# Designing a minibinder for a PPC domain-containing protein

The target is a PPC domain-containing protein: MNGWGFAQSGTDRHGKSSGGDEGKLMKQKLLAQDASERTFILVLEEGDEAFSAISAFAAQADIAGASVTAIGAFSSATVGFFRIESRDYRKIPVAEQSEVLSAIGDIARDEAGSPSLHLHAVLGLEDGSTRGGHLLEGYVRPTLEVIIRESPTGLCRRKRPELGIALIELDAE

The starting minibinder is: DDEGLYDPDDPNNPLYKKFKKVEEAIKAGDEKAFYRAYYNLMLAIYGKVKNPKHREEISKVVSRLRAIL

Co-folded model of the target and the binder:
């Protein structure tokens, strides 16, 4: 809301505006709620980094477990490939415009009780080829449309030292 | 207002409690708790800050902390 946020030019009520809407914050809407299960849409815009924006929303909304799907576009991104033998991620930069053909994943509470986002993405390049993997960062341009659907109960994710990654743990409740 | 988000001692700062959790981890000498509290603080700032340069810088910090946690 903020020291200069008030200087925006005119905008209409449907989000295609420049005036009545604070343009720097991520747009969001609660689409449905059934008991403890909420469904949200987030509309990310240029200037948003997808992992940080979705994670910040999940923390703010105190999401304990959810599925996540998204489509849109990135100006640049980095995905990762988990190498089982060395127990680390190879980073794969995508230093060009891409279509977010899919972004699918979940949110679960980590060992500290905080929401932890895990997304995989398939990114379409200009020539029709793709890159994909564990989404590490994605810079939105012009938009990313994110649906978040809470699970009926919370989900837990714990680090598995023998595997070198954090996985969902069903017996933890 | 971005200016108020960075004041760790203002009880009216919506992030006041998150700043105090970072301080508590430092006083305790608990490195793991520090990284977790700092990550949570950075995400909370990211969700509220409007300055594009700060958003970019914070997202890079989030990425680095994510790799540690």
């Amino acid at each position: 809301m903020n020291g200069w946020g008030f200087a925006q030019s005119g905008t209409d009520r449907h989000g295609k505006s420049s005036g009545g809407d604070e343009g720097k914050l991520m747009k969001q809407k609660l689409l449905a709620q059934d008991a403890s299960e909420r469904t949200f849409i987030l509309v990310l815009e240029e200037g948003d980094e997808a992992f940080s924006a979705i994670s910040a929303f999940a923390a703010q909304a105190d999401i304990a477990g959810a599925s996540v799907t998204a489509i849109g576009a990135f100006s640049s991104a980095t995905v990762g490939f988990f190498r089982i033998e060395s127990r680390d991620y190879r980073k794969i930069p995508v230093a060009e415009q891409s279509e977010v053909l899919s972004a699918i994943g979940d949110i679960a509470r980590d060992e500290a009780g905080s929401p932890s986002l895990h997304l995989h993405a398939v990114l379409g390049l200009e020539d029709g080829s793709t890159r994909g993997g564990h989404l590490l960062e994605g810079y939105v341009r012009p938009t990313l449309e994110v649906i978040i659907r809470e699970s009926p109960t919370g989900l837990c994710r714990r680090k598995r030292p023998e595997l070198g990654i954090a996985l969902i743990e069903l017996d933890a409740e | 207002d971005d200016e108020g988000l960075y004041d760790p001692d203002d009880p009216n700062n919506p992030l006041y409690k998150k700043f105090k959790k970072v301080e508590e981890a430092i006083k305790a000498g608990d490195e793991k708790a520090f990284y977790r509290a700092y990550y949570n603080l950075m995400l909370a700032i990211y969700g509220k800050v409007k300055n594009p340069k700060h958003r970019e810088e914070i997202s890079k910090v989030v990425s680095r902390l994510r790799a540690i946690l």

All structures and binding outcomes here are computed predictions, not experimental measurements.

1. Y39S scores far below the starting design. Tyr39, on the binder's third helix, only grazes target Phe51 and Ser55, yet with serine there the binder cannot be placed reliably. Such light contacts don't explain the loss, though the ring may support the binder's own fold. The starting sequence remains the working design.

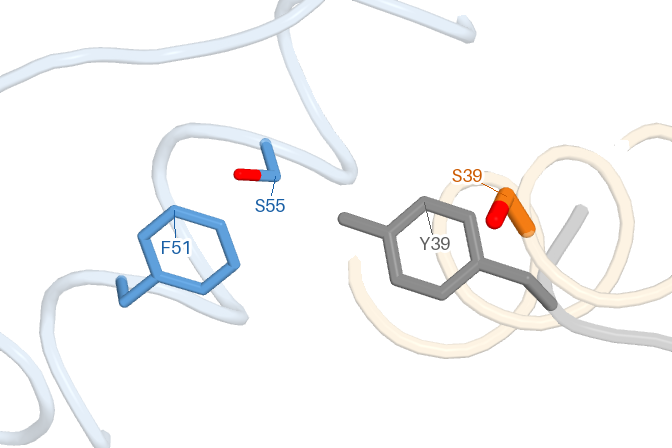
Y39S overlaid on the earlier pose, with the old side chain in gray, the new one in orange, and target Phe51 and Ser55 in blue. Dashes in these pictures mark polar contacts in a single prediction; a bond that most other predictions lack is treated as absent in the text.

2. S63L is predicted to boost binding. Ser63, on the binder's fourth helix, has no stable contact with the target, whereas leucine rests against target Glu49, Phe51 and Glu137. The pose shifts, and binder Arg66 stops packing against target Leu136. Leucine probably helps by covering the aromatic ring and the nonpolar stems of the glutamates. This mutant becomes the working design.

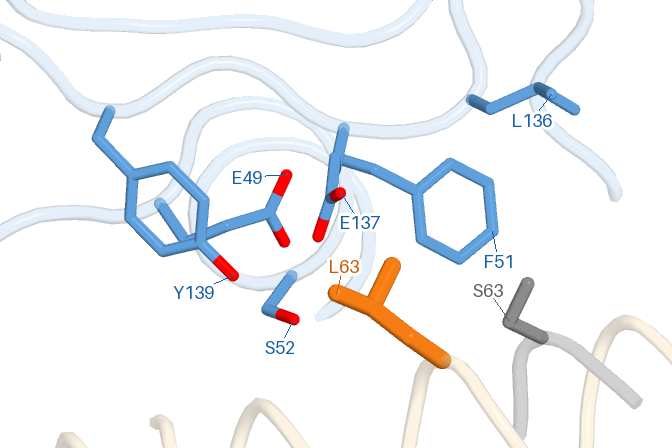
S63L beside target Glu49, Phe51 and Glu137.

3. L63A ranks worse than the working design. Alanine still meets target Glu137 but loses Glu49 and Phe51, suggesting that a methyl group is too short to span this patch. Binder Arg66 regains its packing with target Leu136, while the third helix loses contacts with target Ala56 and Ala112. Leucine stays.

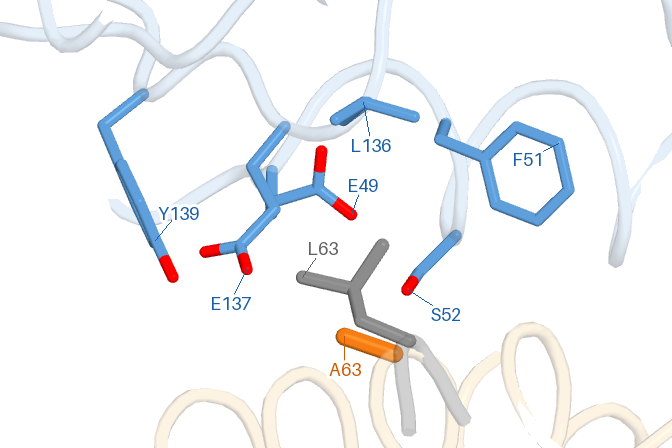
L63A with target Glu49, Phe51, Leu136 and Glu137.

4. With K50R, predicted binding is sharply reduced. Lys50, in a binder loop, brushes target Gly23, Lys24 and Leu25. Arginine finds no lasting partner, and the binder sits differently. Keeping the positive charge is evidently not enough, although the faint original contacts don't account for so large a drop.

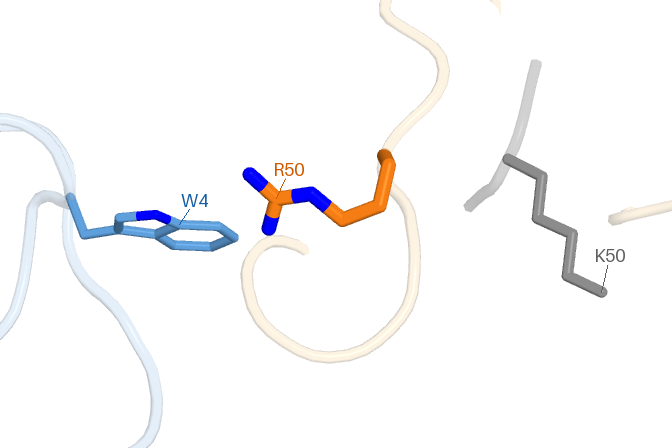
K50R near target Trp4, with the old binder overlaid on the mutant's pose.

5. The double mutant L43M/Y46K scores below the working design. On the binder's third helix, Leu43 lies against target Ser52, Ser55 and Ala56, while Tyr46 covers target Ser52 and Ala53 and hydrogen-bonds to the Glu49 backbone. The mutant docks differently, with Met43 against target Gly23, Lys24 and Leu25, and Lys46 forming salt bridges to target Glu45 and Asp48. These gains apparently cannot replace the fit against the target helix, but neither replacement can be blamed alone.

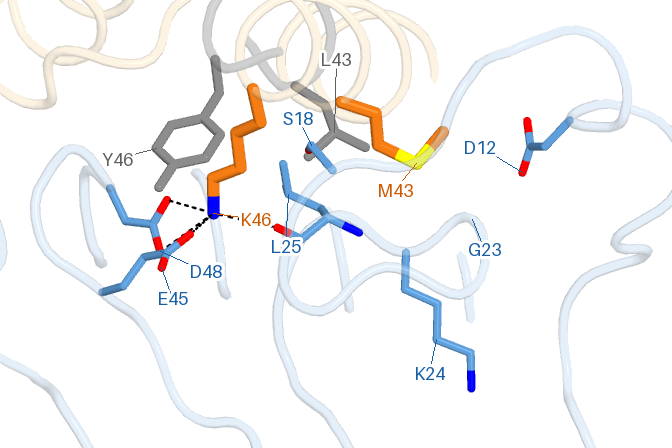
L43M/Y46K with target Gly23, Lys24, Leu25, Glu45 and Asp48, the old binder overlaid on the mutant's pose.

6. The modelled interface deteriorates with L63H. Histidine keeps leucine's packing partners, target Glu49, Phe51 and Glu137, and adds hydrogen bonds to both glutamates. Those bonds may not repay the cost of stripping water from polar groups, which would make nonpolar leucine the better fit.

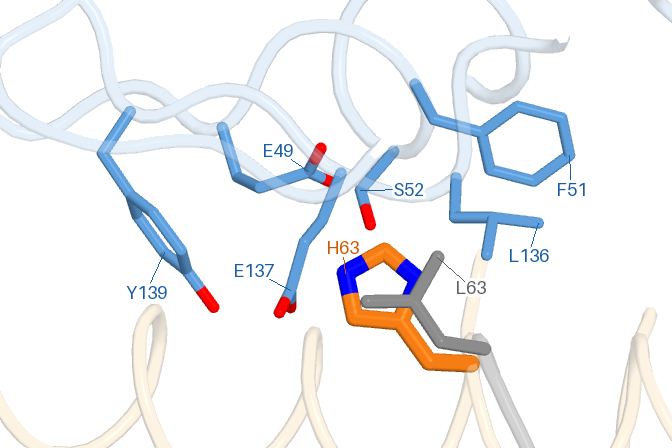
L63H among target Glu49, Phe51 and Glu137.

7. Y6V/R66N is predicted to diminish binding. Tyr6, on the binder's first helix, leans on target Phe6, a contact that valine loses. On the fourth helix, Asn66 touches target Phe51 as arginine does. The pose shifts, bringing binder Tyr46 against target Ala56. Either the lost aromatic contact or asparagine's shorter reach could be responsible, and neither replacement is kept.

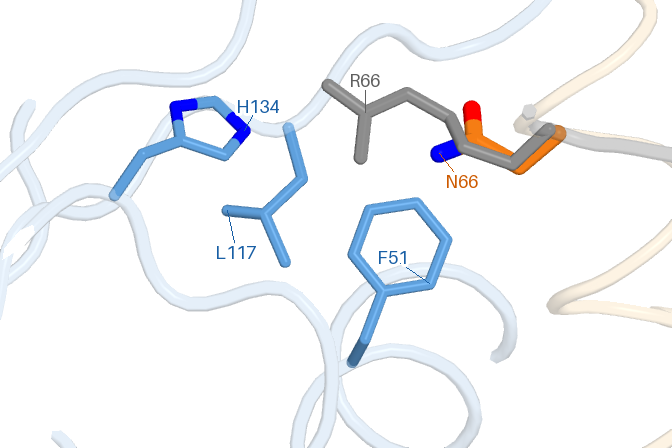
R66N beside target Phe51, Leu117 and His134.

8. E3Y/P8K ranks far worse. Glu3, on the binder's first helix, contacts target Ser9, and Pro8, in the following loop, skims target Met1. Neither new residue holds on to the target, and the binder adopts another pose. Losing proline's rigidity or making this segment more positive might matter, but the two effects are not separated here.

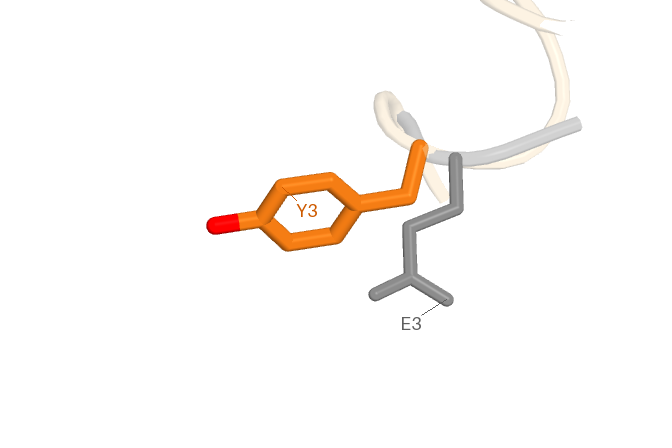
E3Y with the old binder overlaid on the mutant's pose and no target residue near enough to draw.

9. R66Y scores far below the working design. Binder Arg66 lies against target Phe51, whereas the tyrosine mutant has no dependable docking position. An aromatic ring might seem a natural partner for phenylalanine, but this site appears to prefer arginine's flexible stem and hydrogen-bonding tip.

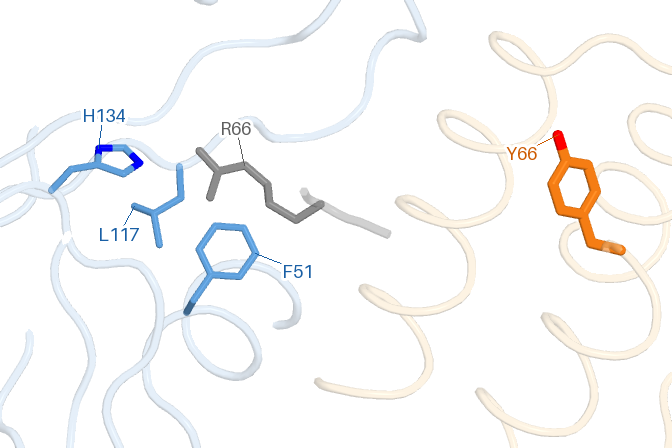
R66Y overlaid on the earlier pose, near target Phe51, Leu117 and His134.

10. Predicted binding is improved by R36Q/V49A. On the binder's third helix, Gln36 trades arginine's salt bridge with target Asp110 for a hydrogen bond to target Ser114, while staying against Ala112. Binder loop residue 49 makes only glancing contact as either valine or alanine. Meanwhile, binder Tyr46 gains packing with target Met26 and Ala56 and a hydrogen bond to Asp48. The helix may be seating better, though the credit cannot be divided. Both replacements enter the working design.

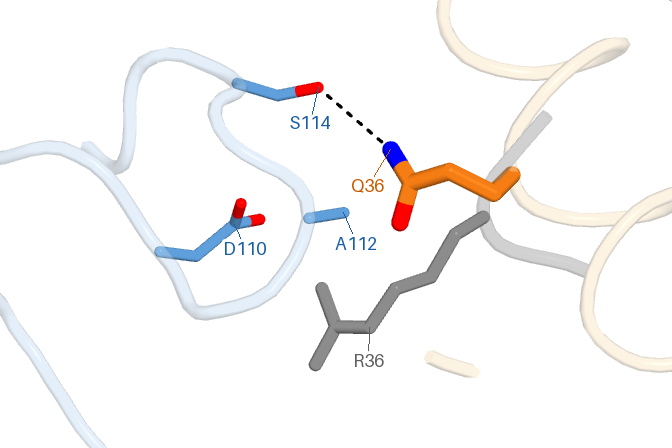
R36Q with target Asp110, Ala112 and Ser114.

11. G47A scores above the working design. Gly47, on the binder's third helix, only skirts the target, but alanine settles against target Ala56 and Gln60. Its methyl group probably fills a small gap, and alanine also favors a helix more than glycine does. The replacement is carried forward.

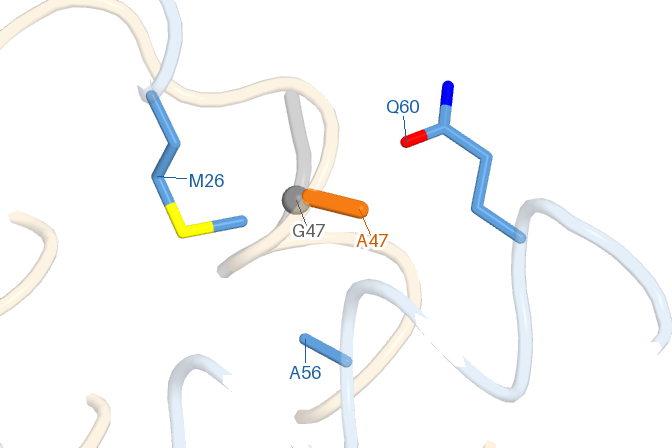
G47A facing target Met26, Ala56 and Gln60.

12. With A47G/L63S, the modelled interface deteriorates badly. Both binder positions revert to their starting residues, leaving Gly47 with only faint contact to target Ala56 and Gln60, and Ser63 grazing target Glu137 without reaching Glu49 or Phe51. The pose shifts, and binder Gln36 loses its hydrogen bond to target Ser114. This agrees with the earlier gains from nonpolar packing at each site.

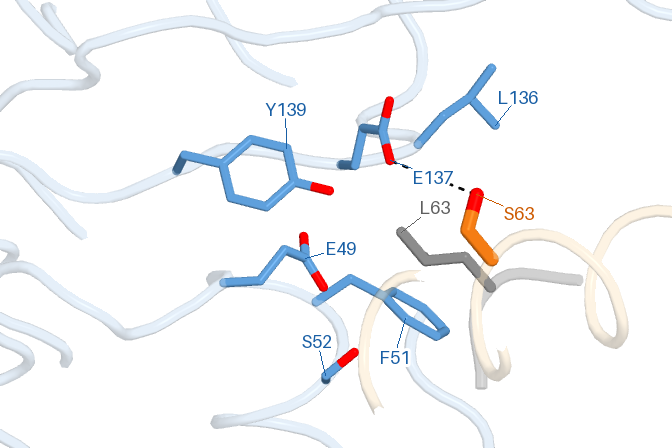
L63S beside target Glu49, Phe51 and Glu137.

13. L69R is predicted to diminish binding greatly. Leu69, the binder's C-terminal residue, hydrogen-bonds through its backbone to target Lys159. Arginine keeps no steady contact, and the binder docks differently. A backbone bond doesn't itself require leucine, so the cause may be the added positive charge near that lysine or lost packing within the binder.

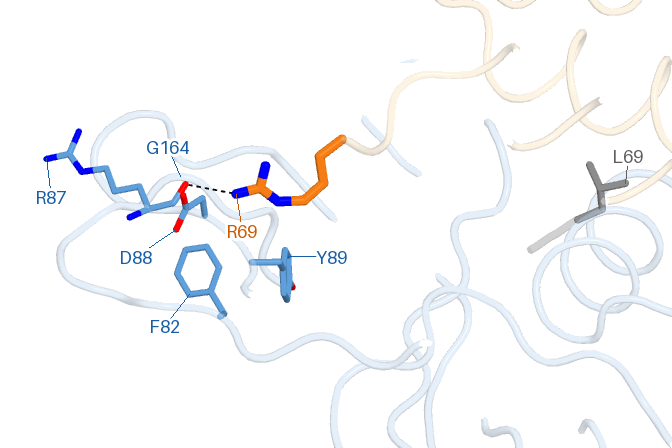
L69R near target Phe82, Arg87, Asp88 and Tyr89, with the old binder overlaid on the mutant's pose.

14. R55D ranks far worse than the working design. Arg55, on the binder's fourth helix, forms a salt bridge with target Asp48, lies against target Met26 and hydrogen-bonds to the backbone of target Lys24. With aspartate, no convincing complex emerges. It is probably too short for these contacts, and its charge would be expected to repel Asp48.

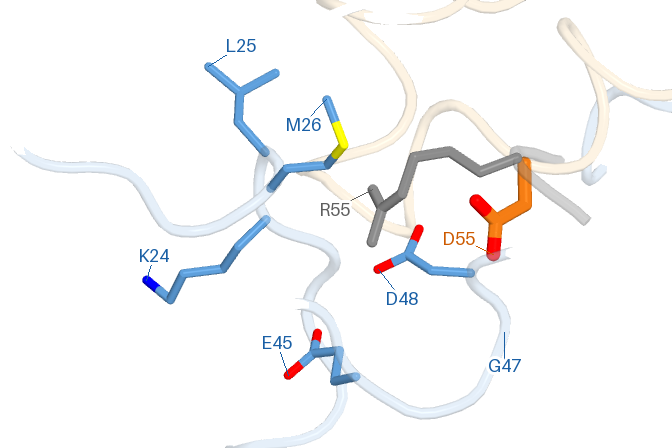
R55D overlaid on the earlier pose, with target Lys24, Met26 and Asp48.

15. Predicted binding is greatly reduced for R55H/R66Q. In the working design, Arg55 pairs with target Asp48, while Arg66 rests on target Phe51 and hydrogen-bonds to target His134 and the backbones of Leu135 and Leu136. The mutant cannot be positioned with confidence. Both new side chains are polar but shorter and largely uncharged, which suggests that reach or charge matters, without showing which position costs more.

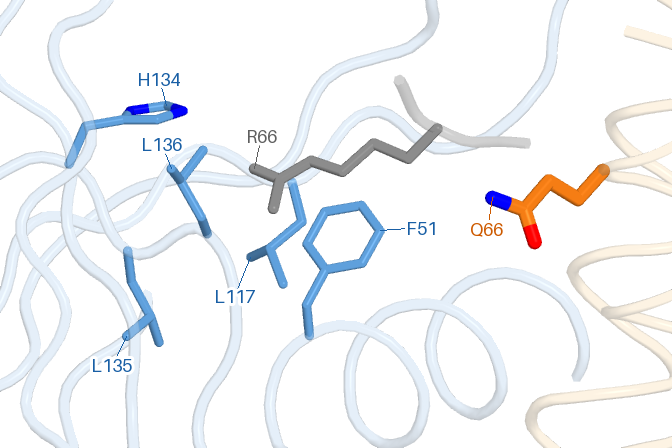
R66Q overlaid on the earlier pose, with target Phe51, His134, Leu135 and Leu136.

16. A47G/L69E scores far below the working design. Glycine again loosens the packing with target Ala56 and Gln60. Binder Glu69 keeps the backbone bond to target Lys159 but puts a negative charge near target Asp110. Binder Tyr46 also loses target Met26 and Asp48, and binder Lys50 stops packing against target Lys24. Both the missing methyl group and charge repulsion could contribute, and neither replacement is kept.

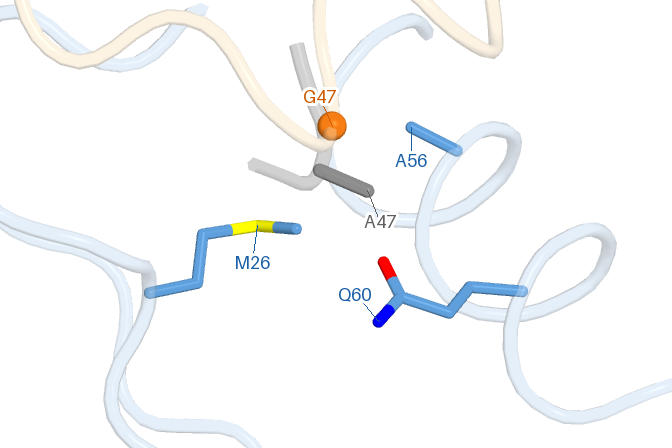
A47G facing target Met26, Ala56 and Gln60.

The best design overall is mutant 11, which carries R36Q/G47A/V49A/S63L and ranks far better than the start: DDEGLYDPDDPNNPLYKKFKKVEEAIKAGDEKAFYQAYYNLMLAIYAKAKNPKHREEISKVVLRLRAIL

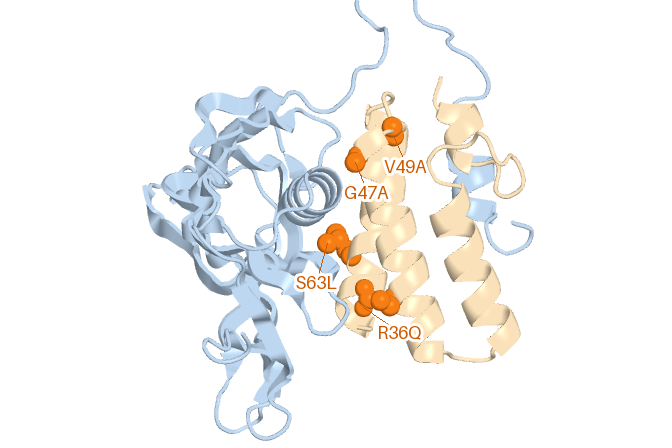
The final complex, with the target in pale blue, the binder in pale orange and the side chains of R36Q/G47A/V49A/S63L as orange spheres.

The predictions favor a binder that holds this target mainly through its third and fourth helices. Two binder positions reward nonpolar side chains: alanine at 47, against target Ala56 and Gln60, and leucine at 63, across target Glu49, Phe51 and Glu137. Binder Leu43 and Tyr46 cover the target helix around Ser52 and Ala56. Binder Gln36 joins Asn40 in hydrogen-bonding to target Ser114, although its benefit is seen only together with Ala49.

Long, positive side chains are also favored at specific binder sites: Arg55 beside target Asp48, Arg66 between target Phe51 and the His134 strand, and Lys50 along the target's Gly23 to Leu25 loop, where even arginine is a poor substitute.

The predictions argue against small or polar residues at binder position 63, glycine at 47, an acid at 55, tyrosine at 66 and probably either charge at 69. They also favor keeping binder Tyr39, a reminder that a residue with little target contact is not necessarily free to change.